Side-chain edits in a minibinder against dTDP-4-dehydrorhamnose reductase

The surface that this binder covers on dTDP-4-dehydrorhamnose reductase is built mostly from loops, with contributions from helices and a little strand. It mixes exposed backbone and small polar residues with methionines, aromatic rings and charged groups of both signs. All structures and binding outcomes described here come from computation, and none has been measured.

The target sequence is: MKTILMTGLTGTLGPKVAKQFSQRGWHVVEWNHHQVAPDNEQDSNTFWQSQTIDAVCHMAMGSEEWAAWLAKRCAEQKIPYLFVSTAMVFDAEVDGPYGIFNERNTKDDYGLYKVRCEDAIWQVNPDAMIARIGWQIHDEAVGNNMLTHLERQHHEEGVISASQSWYPATSHMDDTAIGFLQLIERNEPGLYHLDSNASERLSFYELVCLLKDYYNKDWNVVANEDYQHDQRLQDERVGLPPLSARFGKPKS

The starting minibinder, 67 residues long, is: MKVRKAGLGLFMAQFMRTLLELAGIDIDPADLYRRSDDPGDTTRSIADENGEIIDLDKLIRDYPDVI

In silico complex, binder last:
Amino acid sequence: MKTILMTGLTGTLGPKVAKQFSQRGWHVVEWNHHQVAPDNEQDSNTFWQSQTIDAVCHMAMGSEEWAAWLAKRCAEQKIPYLFVSTAMVFDAEVDGPYGIFNERNTKDDYGLYKVRCEDAIWQVNPDAMIARIGWQIHDEAVGNNMLTHLERQHHEEGVISASQSWYPATSHMDDTAIGFLQLIERNEPGLYHLDSNASERLSFYELVCLLKDYYNKDWNVVANEDYQHDQRLQDERVGLPPLSARFGKPKS
Amino acid sequence: MKVRKAGLGLFMAQFMRTLLELAGIDIDPADLYRRSDDPGDTTRSIADENGEIIDLDKLIRDYPDVI
Repeated sequence: MKTILMTGLTGTLGPKVAKQFSQRGWHVVEWNHHQVAPDNEQDSNTFWQSQTIDAVCHMAMGSEEWAAWLAKRCAEQKIPYLFVSTAMVFDAEVDGPYGIFNERNTKDDYGLYKVRCEDAIWQVNPDAMIARIGWQIHDEAVGNNMLTHLERQHHEEGVISASQSWYPATSHMDDTAIGFLQLIERNEPGLYHLDSNASERLSFYELVCLLKDYYNKDWNVVANEDYQHDQRLQDERVGLPPLSARFGKPKS
Repeated sequence: MKVRKAGLGLFMAQFMRTLLELAGIDIDPADLYRRSDDPGDTTRSIADENGEIIDLDKLIRDYPDVI
């Protein structure tokens, strides 16, 4: 039985990823940052040495130094390392869709943080895997989840206003989790773009309408043109199931 | 100086709200983007209701379980 160390298991995406690995026979070990502070090097070394680890999936935030520390451990032991990055490394100043060779031109502190993580990882582990993902969707509208945002907006404003000129990078969390499992089991080094909208090119308006129908919501949805960005992530080598495979096709 | 809040702002607002909730900080960061005052620095950040930039680097170090 192989063991995978995961960070971020008290978040939103992390538990779905852990469930998928467990269902495929992996033993999942949690990094609990309350017990093992990432910036305490002695405690981190002690924890790592106390485990038998066959792969790492780093989904938590934290410092770029922590991301690189984990990557270096994996390089030394020659085991898979998967880091979760973001479509937010790209800014609308240069429109998408974005392939793996597009320049990271973000101006936002979150995107810049992930750029620093990616760079720190490559410096210590050329065999790492980095997966850039978009906005995640799960059936339960809690946490860092597009449905949480849409429900809150509708509750507070009585309407969801959604741009029909914005094409988001997005996936259901279960599809993302399966994608992460496949990357870890294949263990091919490199940068990956994972986006269920890559081939579908749904606008945010079309996506919200699709989610309304799929989840049987009583949302009042109106289109606008307030944001123009093709934010999709493309990768010709790999892909997640398209949005229509999970949610069906838009009506009309 | 305010930064445009669109699809990018929605990602930042959702992410930042989750992070602040984990930290026990009851601030709604939506629509509170601010650019640096340094003309050579084009960084966009989230500010609190008093206009002070929220230190993302500190929050991600202290509250890493956010995605």

Each round applies one or more edits to the current lead, the best design so far, and compares the variant with it. Edits always refer to binder positions.

Round 1 tests R4H+R17M. Arg4, in the binder's first strand, has no lasting contact with the target, while Arg17, in its first helix, lies against target Arg152 despite their like charges. The R4H+R17M variant is predicted to lose much of its affinity for the target. It has no reliable bound structure, and the starting design remains the current lead. Removing an apparent repulsion is not enough to make this pair useful, although the loss cannot be assigned to either edit.

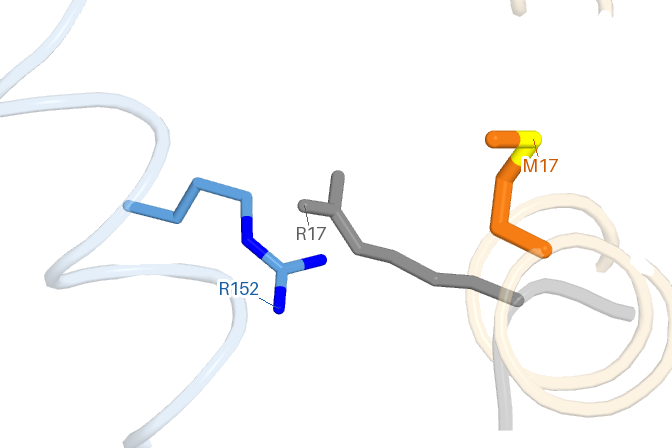
R17M is shown beside target Arg152, with the old side chain in gray, the new one in orange and the target in blue. In every panel, a dashed line is a polar contact in that particular model; a bond that most other predictions lack is treated as absent in the text.

Round 2 makes T42I in a binder loop, where the threonine rests against target Lys107. Taken on its own, T42I appears to disfavor binding in the prediction, and it is dropped. The new contacts are uncertain. Isoleucine keeps the branched shape of threonine but replaces its hydroxyl with an ethyl group, which may suit these charged surroundings less well.

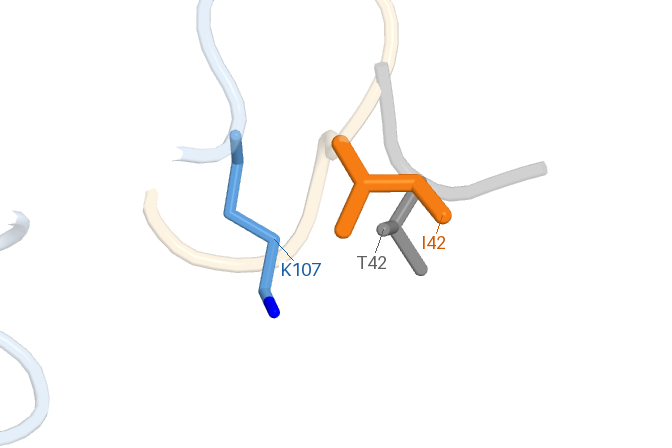
T42I is shown near target Lys107, with the variant overlaid on the earlier design's pose.

Round 3 introduces R44Y in the binder's third strand. The arginine forms salt bridges with target Asp91 and Asp108, and its backbone hydrogen-bonds to that of target Lys107 and Asp109. Following R44Y, the modelled complex shows severely impaired binding. No dependable arrangement emerges, and the edit is discarded. A neutral tyrosine cannot form salt bridges, so lost charge pairing with this acidic patch is the likely cause.

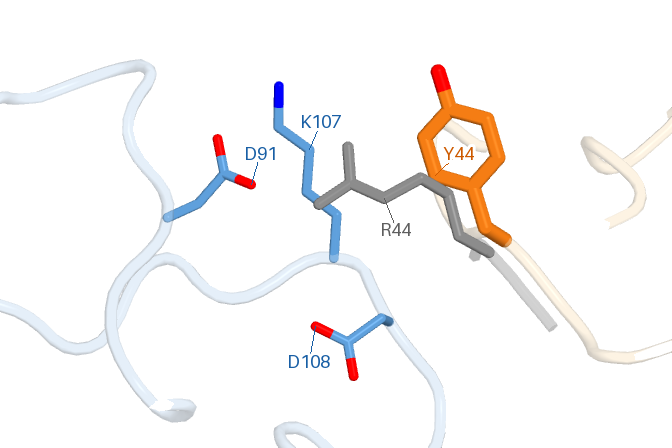
R44Y is shown with target Asp91, Lys107 and Asp108.

Round 4 tests L10V in the binder's first helix, where the leucine touches target His149. Predicted binding after L10V is weaker, so leucine stays. The valine cannot be placed with confidence. It is shorter and less favorable in a helix, and either property could account for the loss.

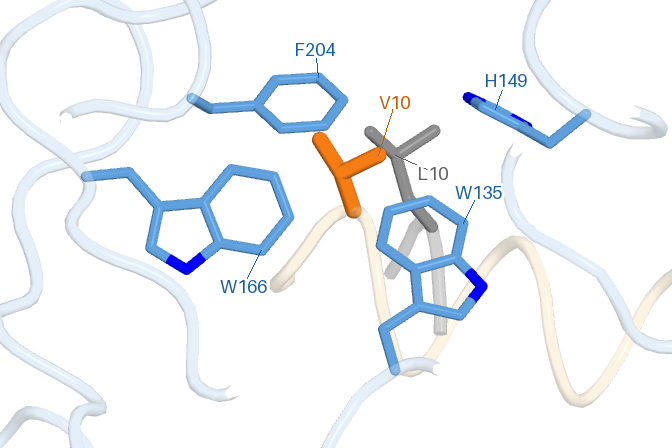
L10V is shown with target Trp135, His149, Trp166 and Phe204.

Round 5 makes Q14L in the same helix, replacing a glutamine that hydrogen-bonds to the backbone of target Gly143. The Q14L variant is expected to lose affinity for the target and is set aside. Its bound geometry is unresolved, but a leucine side chain cannot make hydrogen bonds and may leave that stretch of target backbone without a partner.

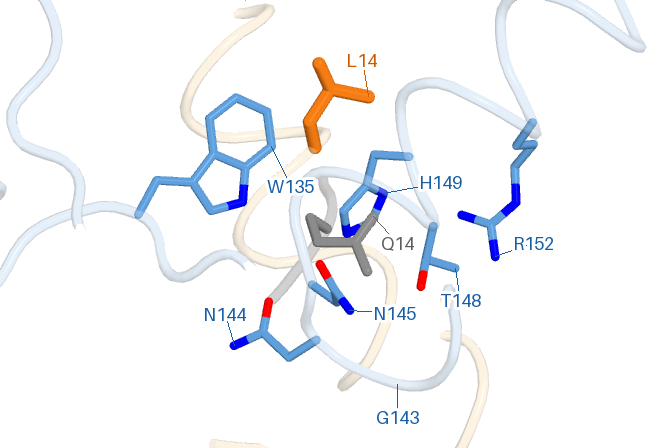
Q14L is shown among target residues including Trp135, Gly143, Thr148 and Arg152.

Round 6 combines L8F+L56E. Binder Leu8, in a loop, contacts target Met88, and binder Leu56, in the second helix, lies against target Asp109 and Tyr110. Taken as a pair, these edits appear to disfavor computed binding strongly, and neither is kept. The variant has no well-defined position on the target. Glutamate might be repelled by target Asp109, and phenylalanine might crowd its site, but the effects cannot be separated.

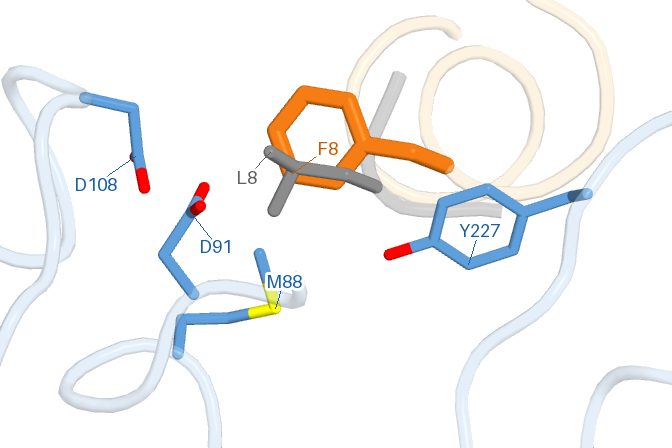
L8F is shown with target Met88, Asp91, Asp108 and Tyr227.

Round 7 introduces R61Y in the binder's second helix, where the arginine leans on target Ser63. Following R61Y, the complex is predicted to show greatly impaired binding, and the starting design is still the current lead. No trustworthy bound structure results, and the modest contact made by the arginine does not explain so large a loss.

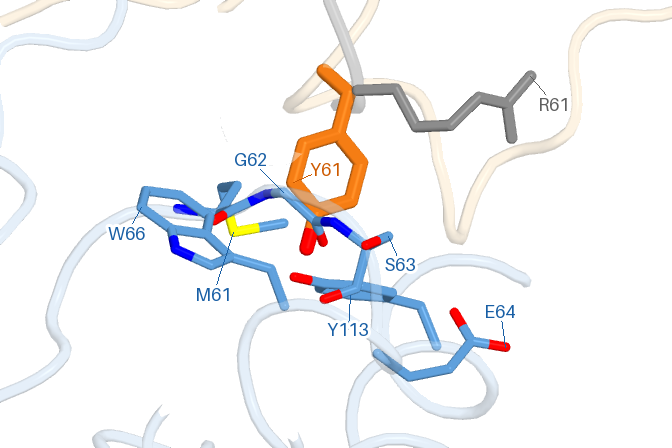
R61Y is overlaid on the earlier design's pose, near target Gly62, Ser63, Glu64 and Trp66.

Round 8 tests F11D in the binder's first helix, where the phenyl ring sits against target Met88 and Trp135. Predicted binding after F11D is stronger, and the variant becomes the current lead. The aspartate keeps those neighbors and adds a hydrogen bond to target Gln231. Nearby, binder Leu10 gains contact with target Phe204, binder Met12 with target Asp108, and binder Gln14 with target Trp135. The smaller residue may let the helix settle closer while satisfying a polar partner. A site with hydrophobic neighbors does not always call for a hydrophobic side chain.

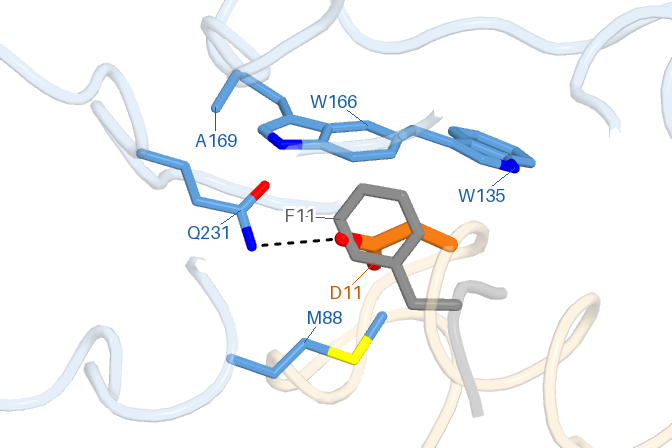
F11D is shown with target Met88, Trp135, Trp166 and Gln231.

Round 9 makes I60L in the binder's second helix. The isoleucine touches target Met61, Gly62 and Tyr113 and shares a backbone hydrogen bond with that glycine. The I60L variant is predicted to gain affinity for the target, and the edit joins F11D in the current lead. Leucine retains the backbone bond and the packing against target Met61 and Tyr113, while binder Arg61 now lies against target Gly62. Some contacts disappear, including hydrogen bonds from binder Gln14 to target Gly143 and from binder Ser45 to target Asp109. Moving the side-chain branch away from the backbone may improve the fit or steady the helix, though the contacts alone do not explain the gain.

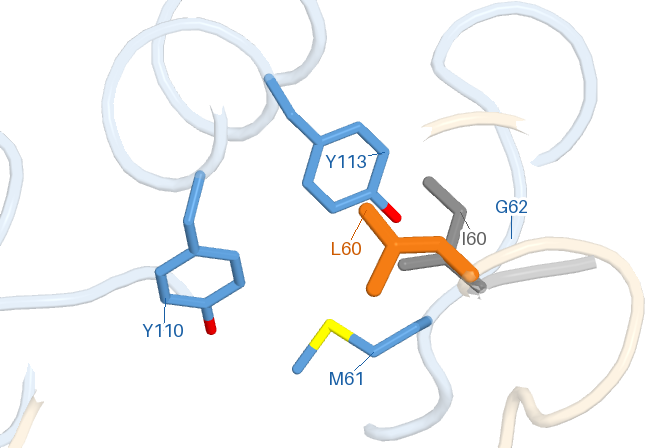
I60L is shown with target Met61, Gly62, Tyr110 and Tyr113.

Round 10 combines R34W+I67L. Arg34, in the binder's second strand, makes no persistent target contact. Ile67, at the binder's C terminus, touches target Met61 and forms a backbone hydrogen bond with target Thr12. Taken together, the edits appear to favor modelled binding strongly, and both enter the current lead. Binder Trp34 now rests on target Asp108. Binder Leu67 keeps the earlier contacts and adds both packing and a backbone hydrogen bond with target Leu13. Elsewhere, binder Gln14 regains its bond to target Gly143 and forms another to target Arg152, giving up a bond to target Trp135 and contact with target Asn144. A broader interface and a better-seated tail could both contribute, and neither edit can take sole credit.

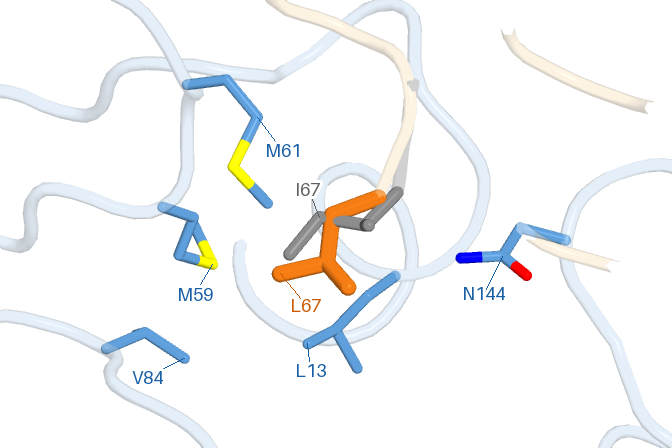
I67L is shown with target Leu13, Met59, Met61, Val84 and Asn144.

Round 11 introduces D65H in the binder's terminal loop. The aspartate sits against target Gly8 and Thr10, hydrogen-bonding to both the backbone and the side chain of the threonine. Following D65H, the computed complex shows sharply impaired binding, and the edit is rejected. The histidine's contacts cannot be established. A compact carboxylate is well suited to accepting bonds from backbone amides and hydroxyls, and a bulkier, mostly neutral ring probably cannot reproduce that arrangement.

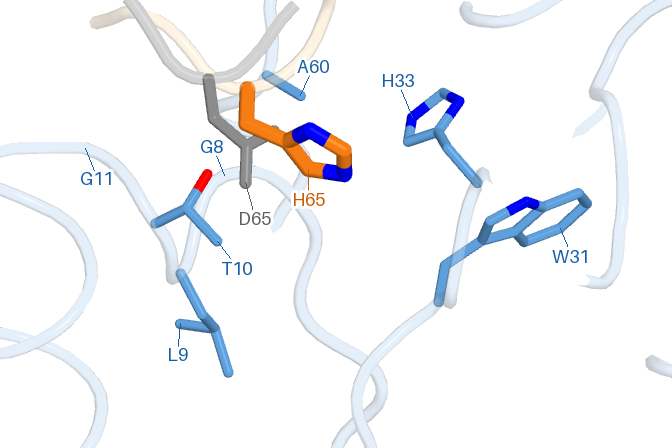
D65H is shown with target Gly8, Leu9, Thr10, Gly11 and His33.

Round 12 tests S45N+L60Y. Binder Ser45, in the third strand, only grazes target Asp109, while binder Leu60 fits against target Met61 and Tyr113. Binding after S45N+L60Y is predicted to be weaker, and the current lead stands. The asparagine has no stable contact. The tyrosine reaches further, adding packing with target Gly62 and Tyr110 and a hydrogen bond to target Asp109, but lacks the backbone bond to the glycine. Binder Arg44 and Ile46 lose their backbone bonds to target Asp109, and binder Trp34 leaves target Asp108. The large ring may gain its contacts by displacing others, though S45N could also disturb the strand.

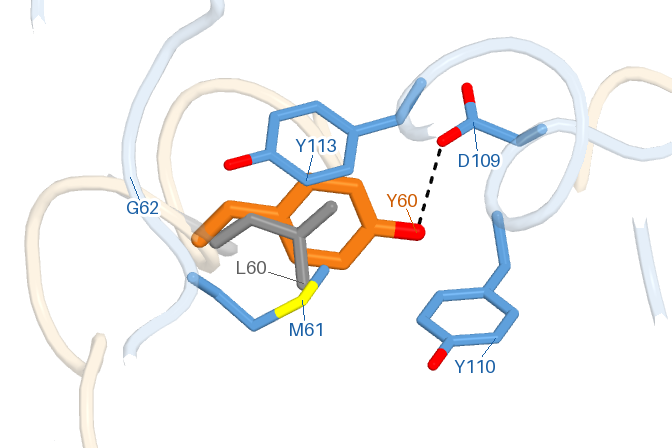
L60Y is shown with target Met61, Gly62, Asp109, Tyr110 and Tyr113.

Round 13 makes I46L in the binder's third strand, where the isoleucine hydrogen-bonds through its backbone to target Asp109. The I46L variant is expected to keep roughly the affinity of the current lead and is not adopted. Leucine makes the same bond, although binder Asp11 loses touch with target Trp166. An interaction made by the main chain is plausibly indifferent to so mild a change of side chain.

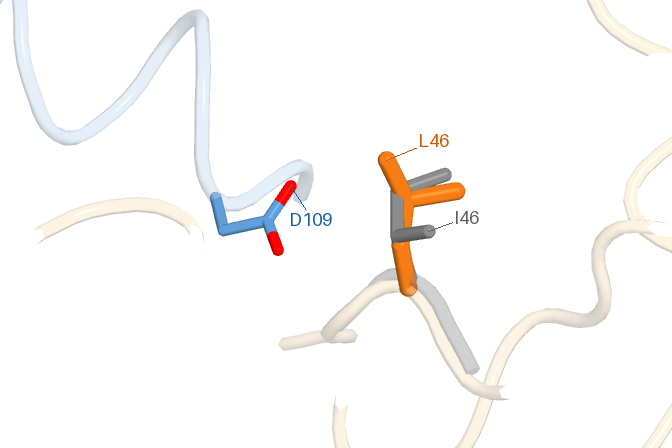
I46L is shown beside target Asp109.

Round 14 introduces P64M in the binder's terminal loop. The proline nestles against target His33 and Met61 and shares a backbone hydrogen bond with the latter. Taken on its own, P64M appears to disfavor predicted binding heavily, so proline is retained. No bound arrangement is well supported. The proline ring restricts the backbone and may hold the tail in a shape that flexible methionine cannot maintain.

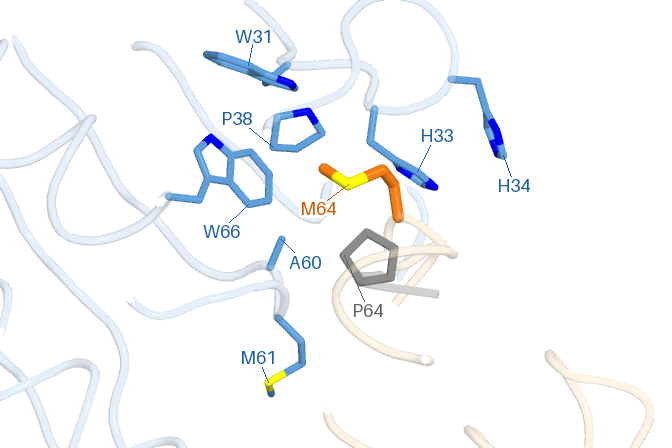
P64M is overlaid on the earlier design's pose, near target Trp31, His33, Met61 and Trp66.

Round 15 combines F15Y+D65E. Phe15, in the binder's first helix, lies against target Met61 and Tyr110, and binder Asp65 touches target Gly8 and hydrogen-bonds to target Thr10. Following F15Y+D65E, the modelled complex shows greatly impaired binding, and neither edit is carried forward. The new contacts are unknown. Both edits look conservative, yet an added hydroxyl or an extra methylene may be too much for a close-fitting site. Either or both could be responsible.

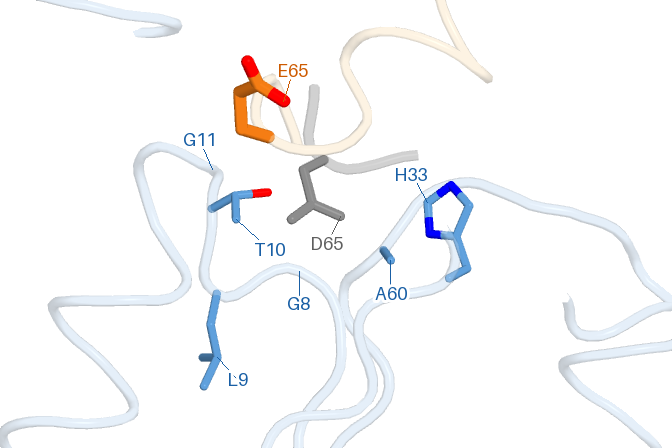
D65E is shown with target Gly8, Thr10, Gly11, His33 and Ala60.

The best design overall carries F11D+R34W+I60L+I67L. It is predicted to bind far better than the starting design, and its interface is modelled with confidence.

Its sequence is: MKVRKAGLGLDMAQFMRTLLELAGIDIDPADLYWRSDDPGDTTRSIADENGEIIDLDKLLRDYPDVL

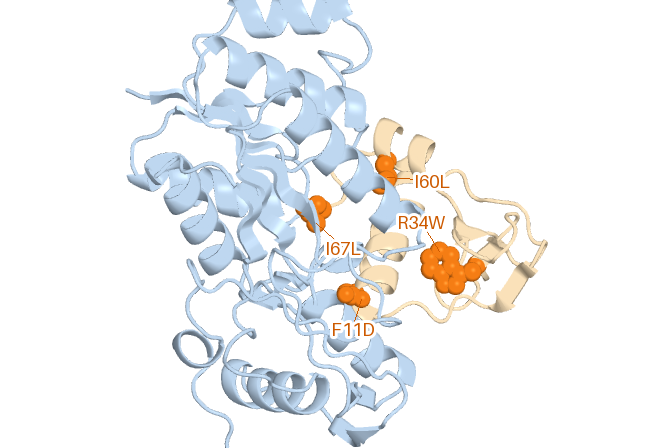
The whole final complex is shown with the target in pale blue, the binder in pale orange and the side chains that differ from the start as orange spheres.

The predictions favor a binder that combines fitted hydrophobic packing with hydrogen bonds to the target's exposed loops. In the binder's first helix, they favor leucine over valine at position 10, against target Trp135, His149, Trp166 and Phe204. They prefer aspartate to phenylalanine at position 11, within reach of target Gln231, and a hydrogen-bonding glutamine at position 14, facing target Gly143 and Arg152. The acidic patch around target Asp91 and Asp108 is best met by the positive charge of binder Arg44, with polar Thr42 nearby in the binder's chain.

Around target Met61, the predictions favor leucine at binder position 60 and arginine at 61, followed by a tail with rigid proline at 64 and a short carboxylate at 65 for target Thr10. Binder Trp34 and Leu67 are supported as a pair, and binder position 46 accepts either isoleucine or leucine. The evidence for keeping binder Arg4, Leu8, Phe15, Arg17, Ser45 and Leu56 comes only from combined edits. The changes to avoid, on these predictions, are removing the charge at binder position 44, making 14 or 42 hydrophobic, shortening 10, giving up the proline at 64, and placing aromatic rings at 61, 65 or perhaps 60.